# Reading a helical binding site with a nanobody

An aspartate sits on one helix of the target, pyrroline-5-carboxylate reductase from Sphingobium, and four hydroxyl-bearing side chains of the starting nanobody (VHH) reach for it. Every structure and binding effect described here comes from computation, with nothing measured.

Target sequence: MDQQTQKLLEDLYTGAVATGLAGISVGILLANRLAESGLITPADIDAIAHGVTAPFEEMPDNPFAQQALAAIQSKLDPELARIREASRRAGKGSQP

Starting nanobody: EVQLVESGGGLVQAGGSLRLSCVASGITSLSYYVAWYRQPPGNERDWVATISITSASYADSVKGRFTVSRDNAKNTLYLQMNSLEPEDTATYYCWDARYQIWGQGTLVTVSS

Here is the predicted structure of the unmutated complex.
């Protein structure tokens, strides 16, 4: 593989990762504001998480896709844990 | 088609333990986000725990006492419940984030 091809592949990979992370960051910020306002439930939050991971579920035998999924979940899952509890508490604060 | 079936509920004394199971059918593998909820008598469903491929999260009221796990080969989600309290009395449901479906529930009654 020549140097020009290798650089192109690295640039495409880096760009794809950055685009994915930007989308995840926007989603987390929006979900957090909605959860704090009592507008979404923990089930809604987990449905959103599925939407993030759904493309990777279609590629179970692709080791690069699964590595990227693990990296995404390591960033995403701690944020979702906080947002789920915030959503649960906001629902209780408005009285069922 | 896709169905979730909970089992393992029953009557247990306070301080005791139970292990709940949720078997998914009509799919080749569990979704990457699957969860347990519970509905106490006369109340709405309340989130208990969610597990992904890499991690699990828990409602504050059950942290340290409950453990969620999954067996992807058996398409089964588990909830290990330890140090049970009467306040844990509820119907427990599993939920799949991809299909947004509930199981039928399994009743857990904790007596003092």
């Amino acid at each position: 593989m020549d140097q020009q091809t290798q650089k192109l592949l690295e640039d495409l990979y880096t760009g794809a990762v950055a685009t994915g992370l930007a989308g995840i960051s926007v989603g987390i910020l929006l979900a957090n504001r909605l959860a704090e306002s009592g507008l979404i439930t923990p089930a809604d939050i987990d449905a959103i998480a599925h939407g993030v991971t759904a493309p990777f579920e279609e590629m179970p035998d692709n080791p690069f896709a699964q590595q990227a999924l693990a990296a995404i979940q390591s960033k995403l899952d701690p944020e979702l844990a906080r947002i789920r509890e915030a959503s649960r508490r906001a629902g209780k604060g408005s009285q069922p | 088609e896709v169905q979730l079936v909970e089992s393992g509920g029953g009557l247990v004394q306070a301080g005791g333990s139970l292990r709940l199971s949720c078997v998914a059918s009509g799919i080749t593998s569990l979704s990457y986000y699957v969860a347990w909820y519970r509905q106490p008598p006369g109340n709405e469903r309340d989130w208990v725990a969610t597990i992904s491929i890499t991690s699990a999260s828990y409602a504050d009221s059950v942290k340290g006492r409950f453990t969620v796990s999954r067996d992807n080969a058996k398409n089964t989600l588990y909830l290990q419940m330890n140090s049970l309290e009467p306040e844990d009395t509820a119907t427990y449901y599993c939920w799949d984030a991809r299909y947004q479906i509930w199981g039928q529930g399994t009743l857990v009654t904790v007596s003092s």

Numbering runs sequentially along each chain, without an antibody scheme. That aspartate is target Asp77, and it takes hydrogen bonds from binder Tyr33 in the CDR1 loop and Ser52, Thr54 and Ser55 in CDR2. Target Asp46 and Glu57 add more negative charge, while Arg84, Arg88, Arg89 and Lys92 form a positive stretch. Each mutant carries one swap in the binder and is compared with the parent sequence, the best design up to that point.

## A97K

Q: Relative to the parent sequence, is A97K, in CDR3, predicted to bind more tightly or more loosely?

A: Far more loosely. Binder Ala97 rests against target Asp46, and with lysine the model finds no convincing way to dock the nanobody. A positive charge beside an aspartate looks attractive, but there is probably too little room for so long a side chain.

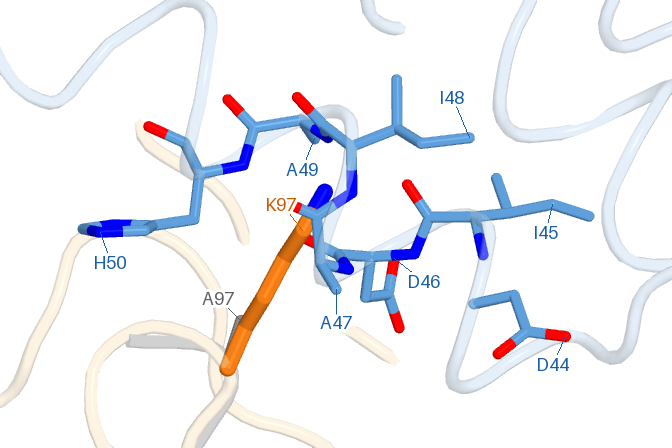
A97K laid onto the parent's pose near target Asp46, Ala47 and His50, with the old side chain gray, the new one orange and target residues blue. Here and below, any dashes link polar atoms that lie close in one sampled model; the discussion ignores those that don't recur across predictions.

## S52N

Q: Is S52N, in CDR2, a predicted improvement or a regression in binding?

A: A regression. Asparagine keeps the serine's hydrogen bond to target Asp77, but neighboring binder Thr54 loses its own. Binder Arg98 also loses a salt bridge to target Glu57, and binder Tyr32 shifts from target Leu69 to Gln73. The larger amide may crowd the hydroxyls around Asp77.

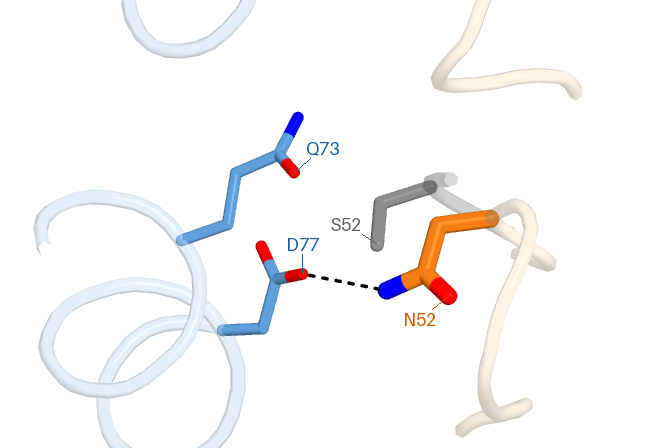
S52N with target Gln73 and Asp77.

## S57I

Q: Would S57I, also in CDR2, hurt how the binder sticks to the target?

A: Yes, it is predicted to hurt badly. Binder Ser57 lies against target Ala81 and hydrogen-bonds to Arg84. Isoleucine adds bulk and cannot make that bond, either of which could explain why no reliable complex emerges.

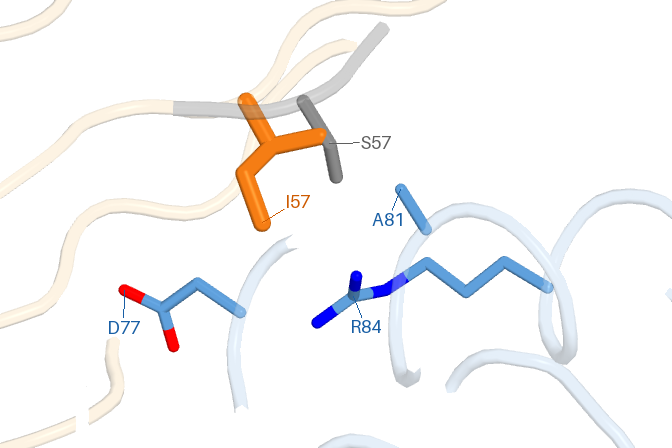
S57I with target Asp77, Ala81 and Arg84.

## Y32N

Q: Is Y32N, in CDR1, modelled as a tighter or a looser binder than its parent?

A: Tighter. The tyrosine leans on target Thr53, Glu57 and Leu69. Asparagine stays against Glu57 and hydrogen-bonds to Thr53, Glu57 and Gln73, so an amide that both donates and accepts seems to suit this polar patch better than a ring.

Elsewhere, binder Tyr33 gains contact with target His50 and binder Thr50 gains a hydrogen bond to target Arg84, while the salt bridge from binder Arg98 to target Glu57 disappears. Y32N is carried forward into the parent sequence.

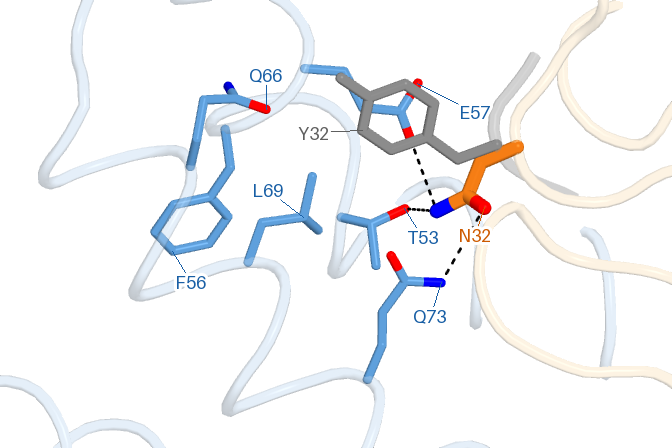
Y32N with target Thr53, Glu57, Leu69 and Gln73.

## S57R

Q: In computed binding, is S57R in CDR2 a step forward or a step back?

A: A large step back. No trustworthy pose is found once arginine replaces the serine that touches target Ala81 and bonds to Arg84. Like isoleucine, it is probably too big here, and it also brings a positive charge toward Arg84.

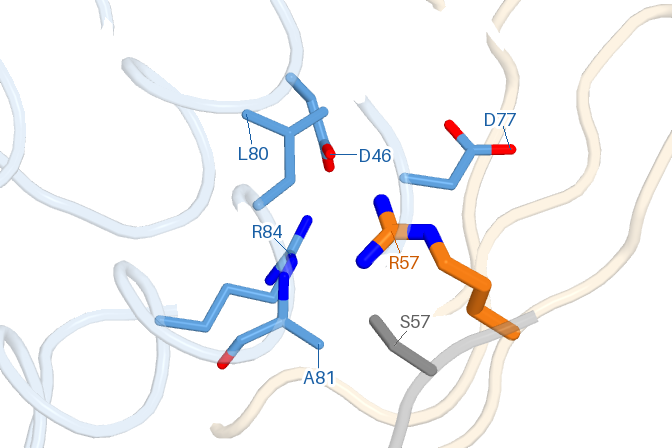
S57R with target Asp77, Ala81 and Arg84.

## N32A

Q: Would N32A, in CDR1, weaken the binder's hold?

A: Yes, the predicted loss is large. Alanine still touches target Glu57 but gives up the hydrogen bonds to Thr53, Glu57 and Gln73. Binder Thr50 also loses its bond to target Arg84. This suggests that asparagine's advantage over tyrosine comes from its polar group, since smallness alone does not reproduce it.

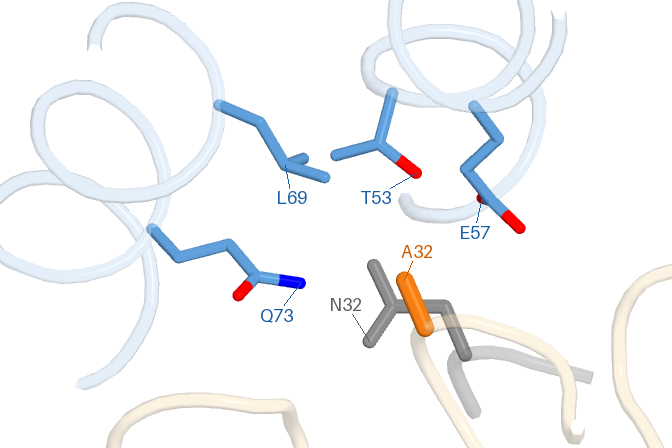
N32A with target Thr53, Glu57 and Gln73.

## R98Y

Q: Should we expect tighter or looser binding from R98Y, in CDR3?

A: Much looser. Arginine and tyrosine both lie against target His50, and the visible loss is next door, where binder Gln100 leaves target Ala47. A rigid ring may sit awkwardly in this loop, but the contacts do not explain so large a drop.

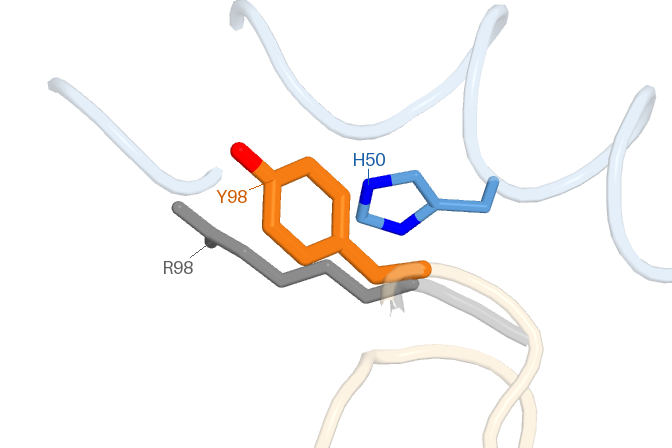
R98Y with target His50.

## S57T

Q: Does the model make S57T, in CDR2, an improvement or a regression?

A: A regression, though milder than with isoleucine or arginine. Threonine keeps both the contact with target Ala81 and the hydrogen bond to Arg84, but binder Tyr33 loses touch with target His50. Even one extra methyl group appears costly, which points to a tight space best filled by serine.

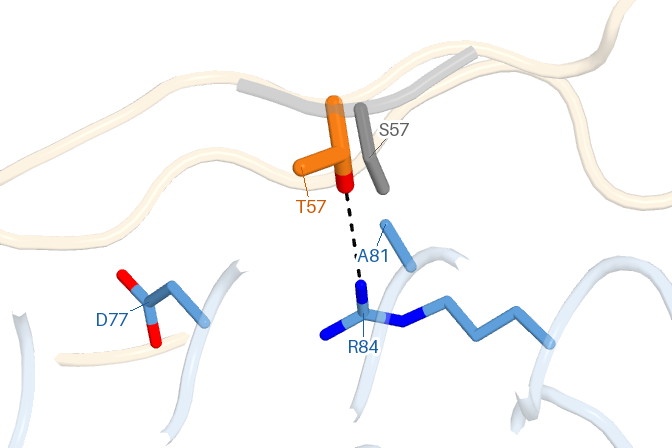
S57T with target Ala81 and Arg84.

## N32D

Q: Would N32D, in CDR1, harm binding?

A: Yes, it is predicted to. Aspartate has nearly the shape of asparagine and keeps the hydrogen bond to target Thr53, but those to Glu57 and Gln73 vanish. It has no amide hydrogens to donate, and it presses a negative charge against Glu57. Both likely contribute.

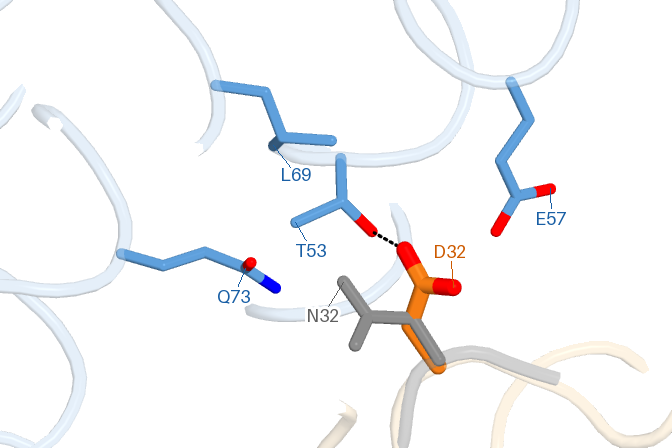
N32D with target Thr53, Glu57 and Gln73.

## T50I

Q: Relative to the parent sequence, is T50I in CDR2 computed to bind more tightly or more loosely?

A: Far more loosely. Binder Thr50 nestles against target Asp46 and Arg84 and hydrogen-bonds to both. Isoleucine is similarly branched but larger and without a hydroxyl, and the mutant yields no dependable docking. A hydrocarbon between two charged groups probably leaves both short of a partner.

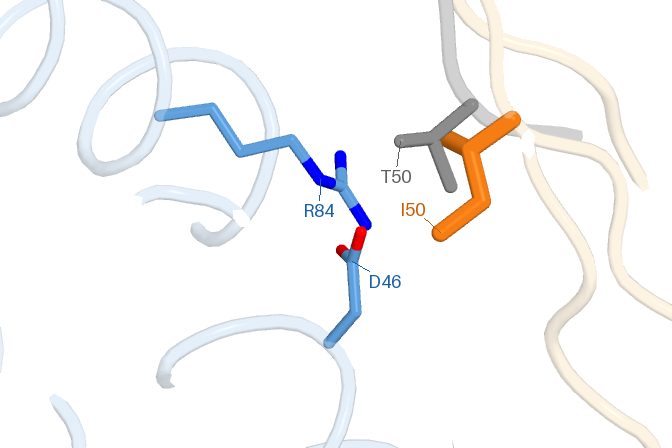
T50I with target Asp46 and Arg84.

## Y33S

Q: Is Y33S, in CDR1, an expected gain or loss in binding?

A: A heavy loss. Binder Tyr33 sits against target Ala49, His50, Asp77 and Leu80 and hydrogen-bonds to Gln73 and Asp77, linking both sides of the site. With serine, the model cannot place the nanobody with confidence. A hydroxyl remains, but presumably it cannot reach those partners or fill the ring's space.

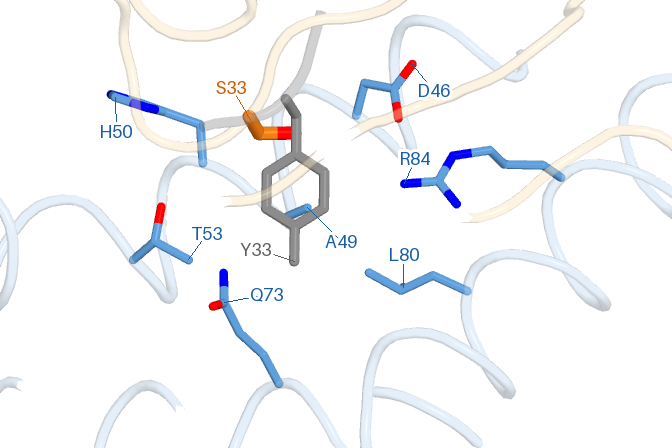
Y33S with target Ala49, His50, Gln73 and Leu80.

## R98A

Q: Would R98A, in CDR3, hurt how the binder sticks?

A: No, the prediction shows no real effect. Alanine touches target His50 just as arginine does, and the arginine's salt bridge is already absent in this parent. Its length and charge thus seem dispensable, and the tyrosine result more likely reflects the added ring. The parent sequence keeps Arg98.

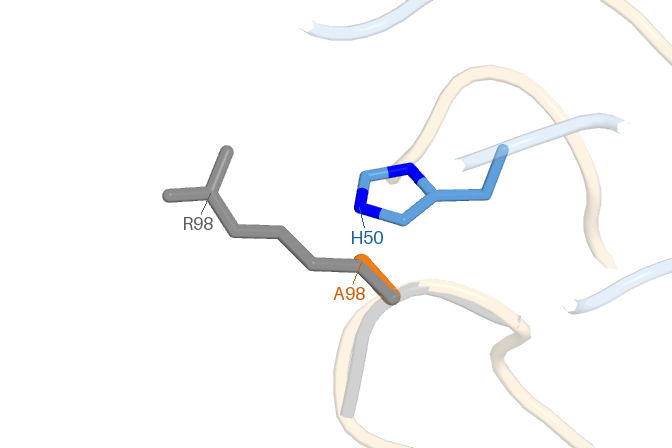
R98A with target His50.

## Y33R

Q: Is Y33R, in CDR1, a tighter or a looser binder in the model?

A: Much looser. Arginine forms a salt bridge with target Asp77 and touches Asp46 and Ala49, but it gives up the tyrosine's contacts with His50, Gln73 and Leu80 and comes close to the like charge of Arg84.

The neighbors shift too. Binder Asn32 loses its bond to target Thr53, binder Thr50 loses its bond to target Arg84, and binder Ala97 moves from target Asp46 to His50. One salt bridge apparently cannot replace a well-seated ring.

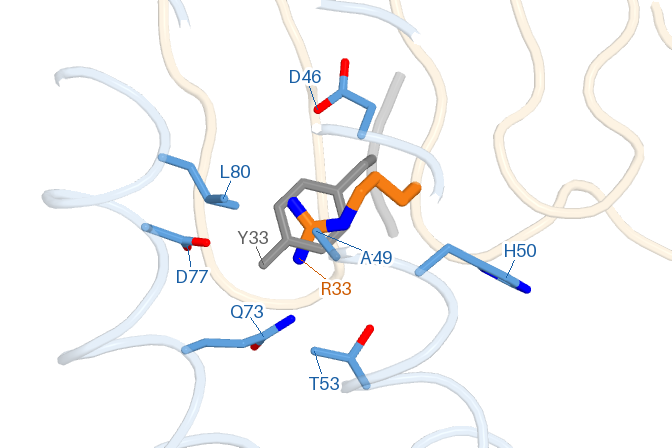
Y33R with target Asp46, Ala49, His50 and Asp77.

## Q100D

Q: Is Q100D, in CDR3, predicted to be an improvement or a regression?

A: A regression. Binder Gln100 rests on target Ala47, whereas aspartate makes no lasting contact with the target. The bond from binder Thr50 to target Arg84 goes as well. The shorter side chain may fall short of Ala47, and its charge offers little to a methyl group.

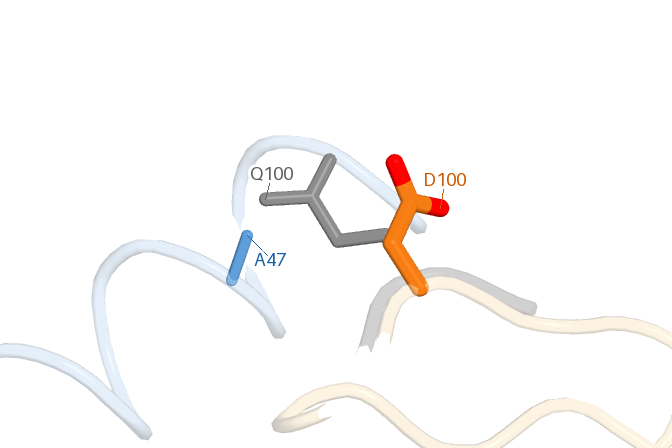
Q100D with target Ala47.

## I53R

Q: Would I53R, in CDR2, hurt the binder's grip?

A: No, it is predicted to help. Binder Ile53 only grazes target Gln73, while arginine reaches target Glu57 and forms a salt bridge. Binder Tyr33 loses contact with target Leu80, but the trade seems worthwhile, probably because a nearly idle position now pairs with an acidic residue. I53R joins Y32N in the parent sequence.

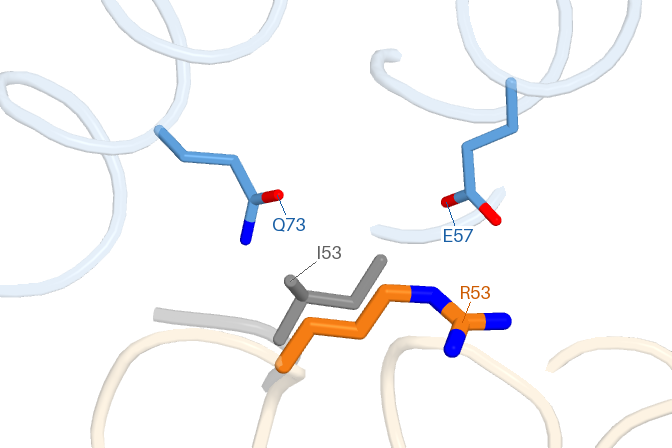
I53R with target Glu57 and Gln73.

## A97V

Q: Against the parent sequence, is A97V in CDR3 expected to bind more tightly or more loosely?

A: More loosely. Valine extends the alanine's contact with target Asp46 to Ala47 and His50. However, binder Tyr37 stops resting on target Ala43, binder Gln100 leaves target Ala47, and binder Thr50 loses its bond to target Arg84. As with lysine, the added bulk probably gets in the way, here by nudging neighbors off the target.

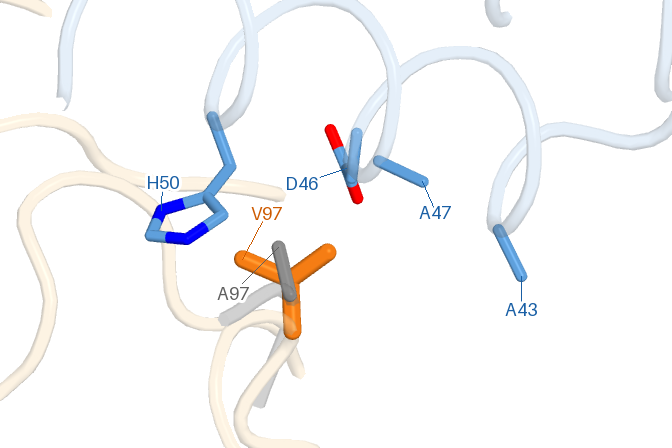
A97V with target Ala43, Asp46, Ala47 and His50.

## What this target wants from a binder

The best design overall is Y32N/I53R, which has a confidently modelled interface and is predicted to bind far better than the starting nanobody.

Final sequence: EVQLVESGGGLVQAGGSLRLSCVASGITSLSNYVAWYRQPPGNERDWVATISRTSASYADSVKGRFTVSRDNAKNTLYLQMNSLEPEDTATYYCWDARYQIWGQGTLVTVSS

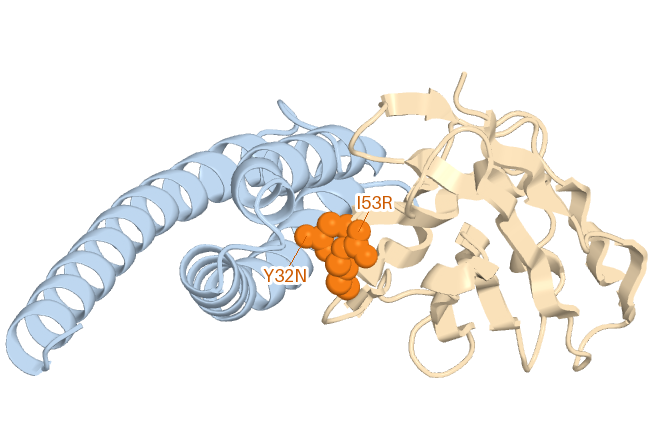
The whole final complex, with the target pale blue, the binder pale orange and the Y32N/I53R side chains as orange spheres.

The predictions favor tyrosine at binder position 33, spanning target Ala49, His50, Gln73 and Asp77, with compact hydroxyl side chains nearby. Binder Ser52, Thr54 and Ser55 surround target Asp77, binder Thr50 bridges target Asp46 and Arg84, and binder Ser57 also holds Arg84. Around target Glu57, they favor a neutral amide at binder position 32 and an arginine at 53.

In CDR3, they favor alanine at 97 and glutamine over aspartate at 100, while 98 accepts arginine or alanine. The framework contributes too, though no swap tests it. Binder Asp46 pairs with target Arg88 and Lys92, binder Asp60 pairs with target Arg89, and binder Tyr37 and Trp47 lie against the target's helices.

The predictions argue against extra bulk at binder positions 50, 52, 57 and 97, a tyrosine at 98, an alanine or a negative charge at 32, and trading the ring at 33 for serine or arginine. They favor new polar contacts that leave the existing hydrogen bonds to target Asp77 and Arg84 in place.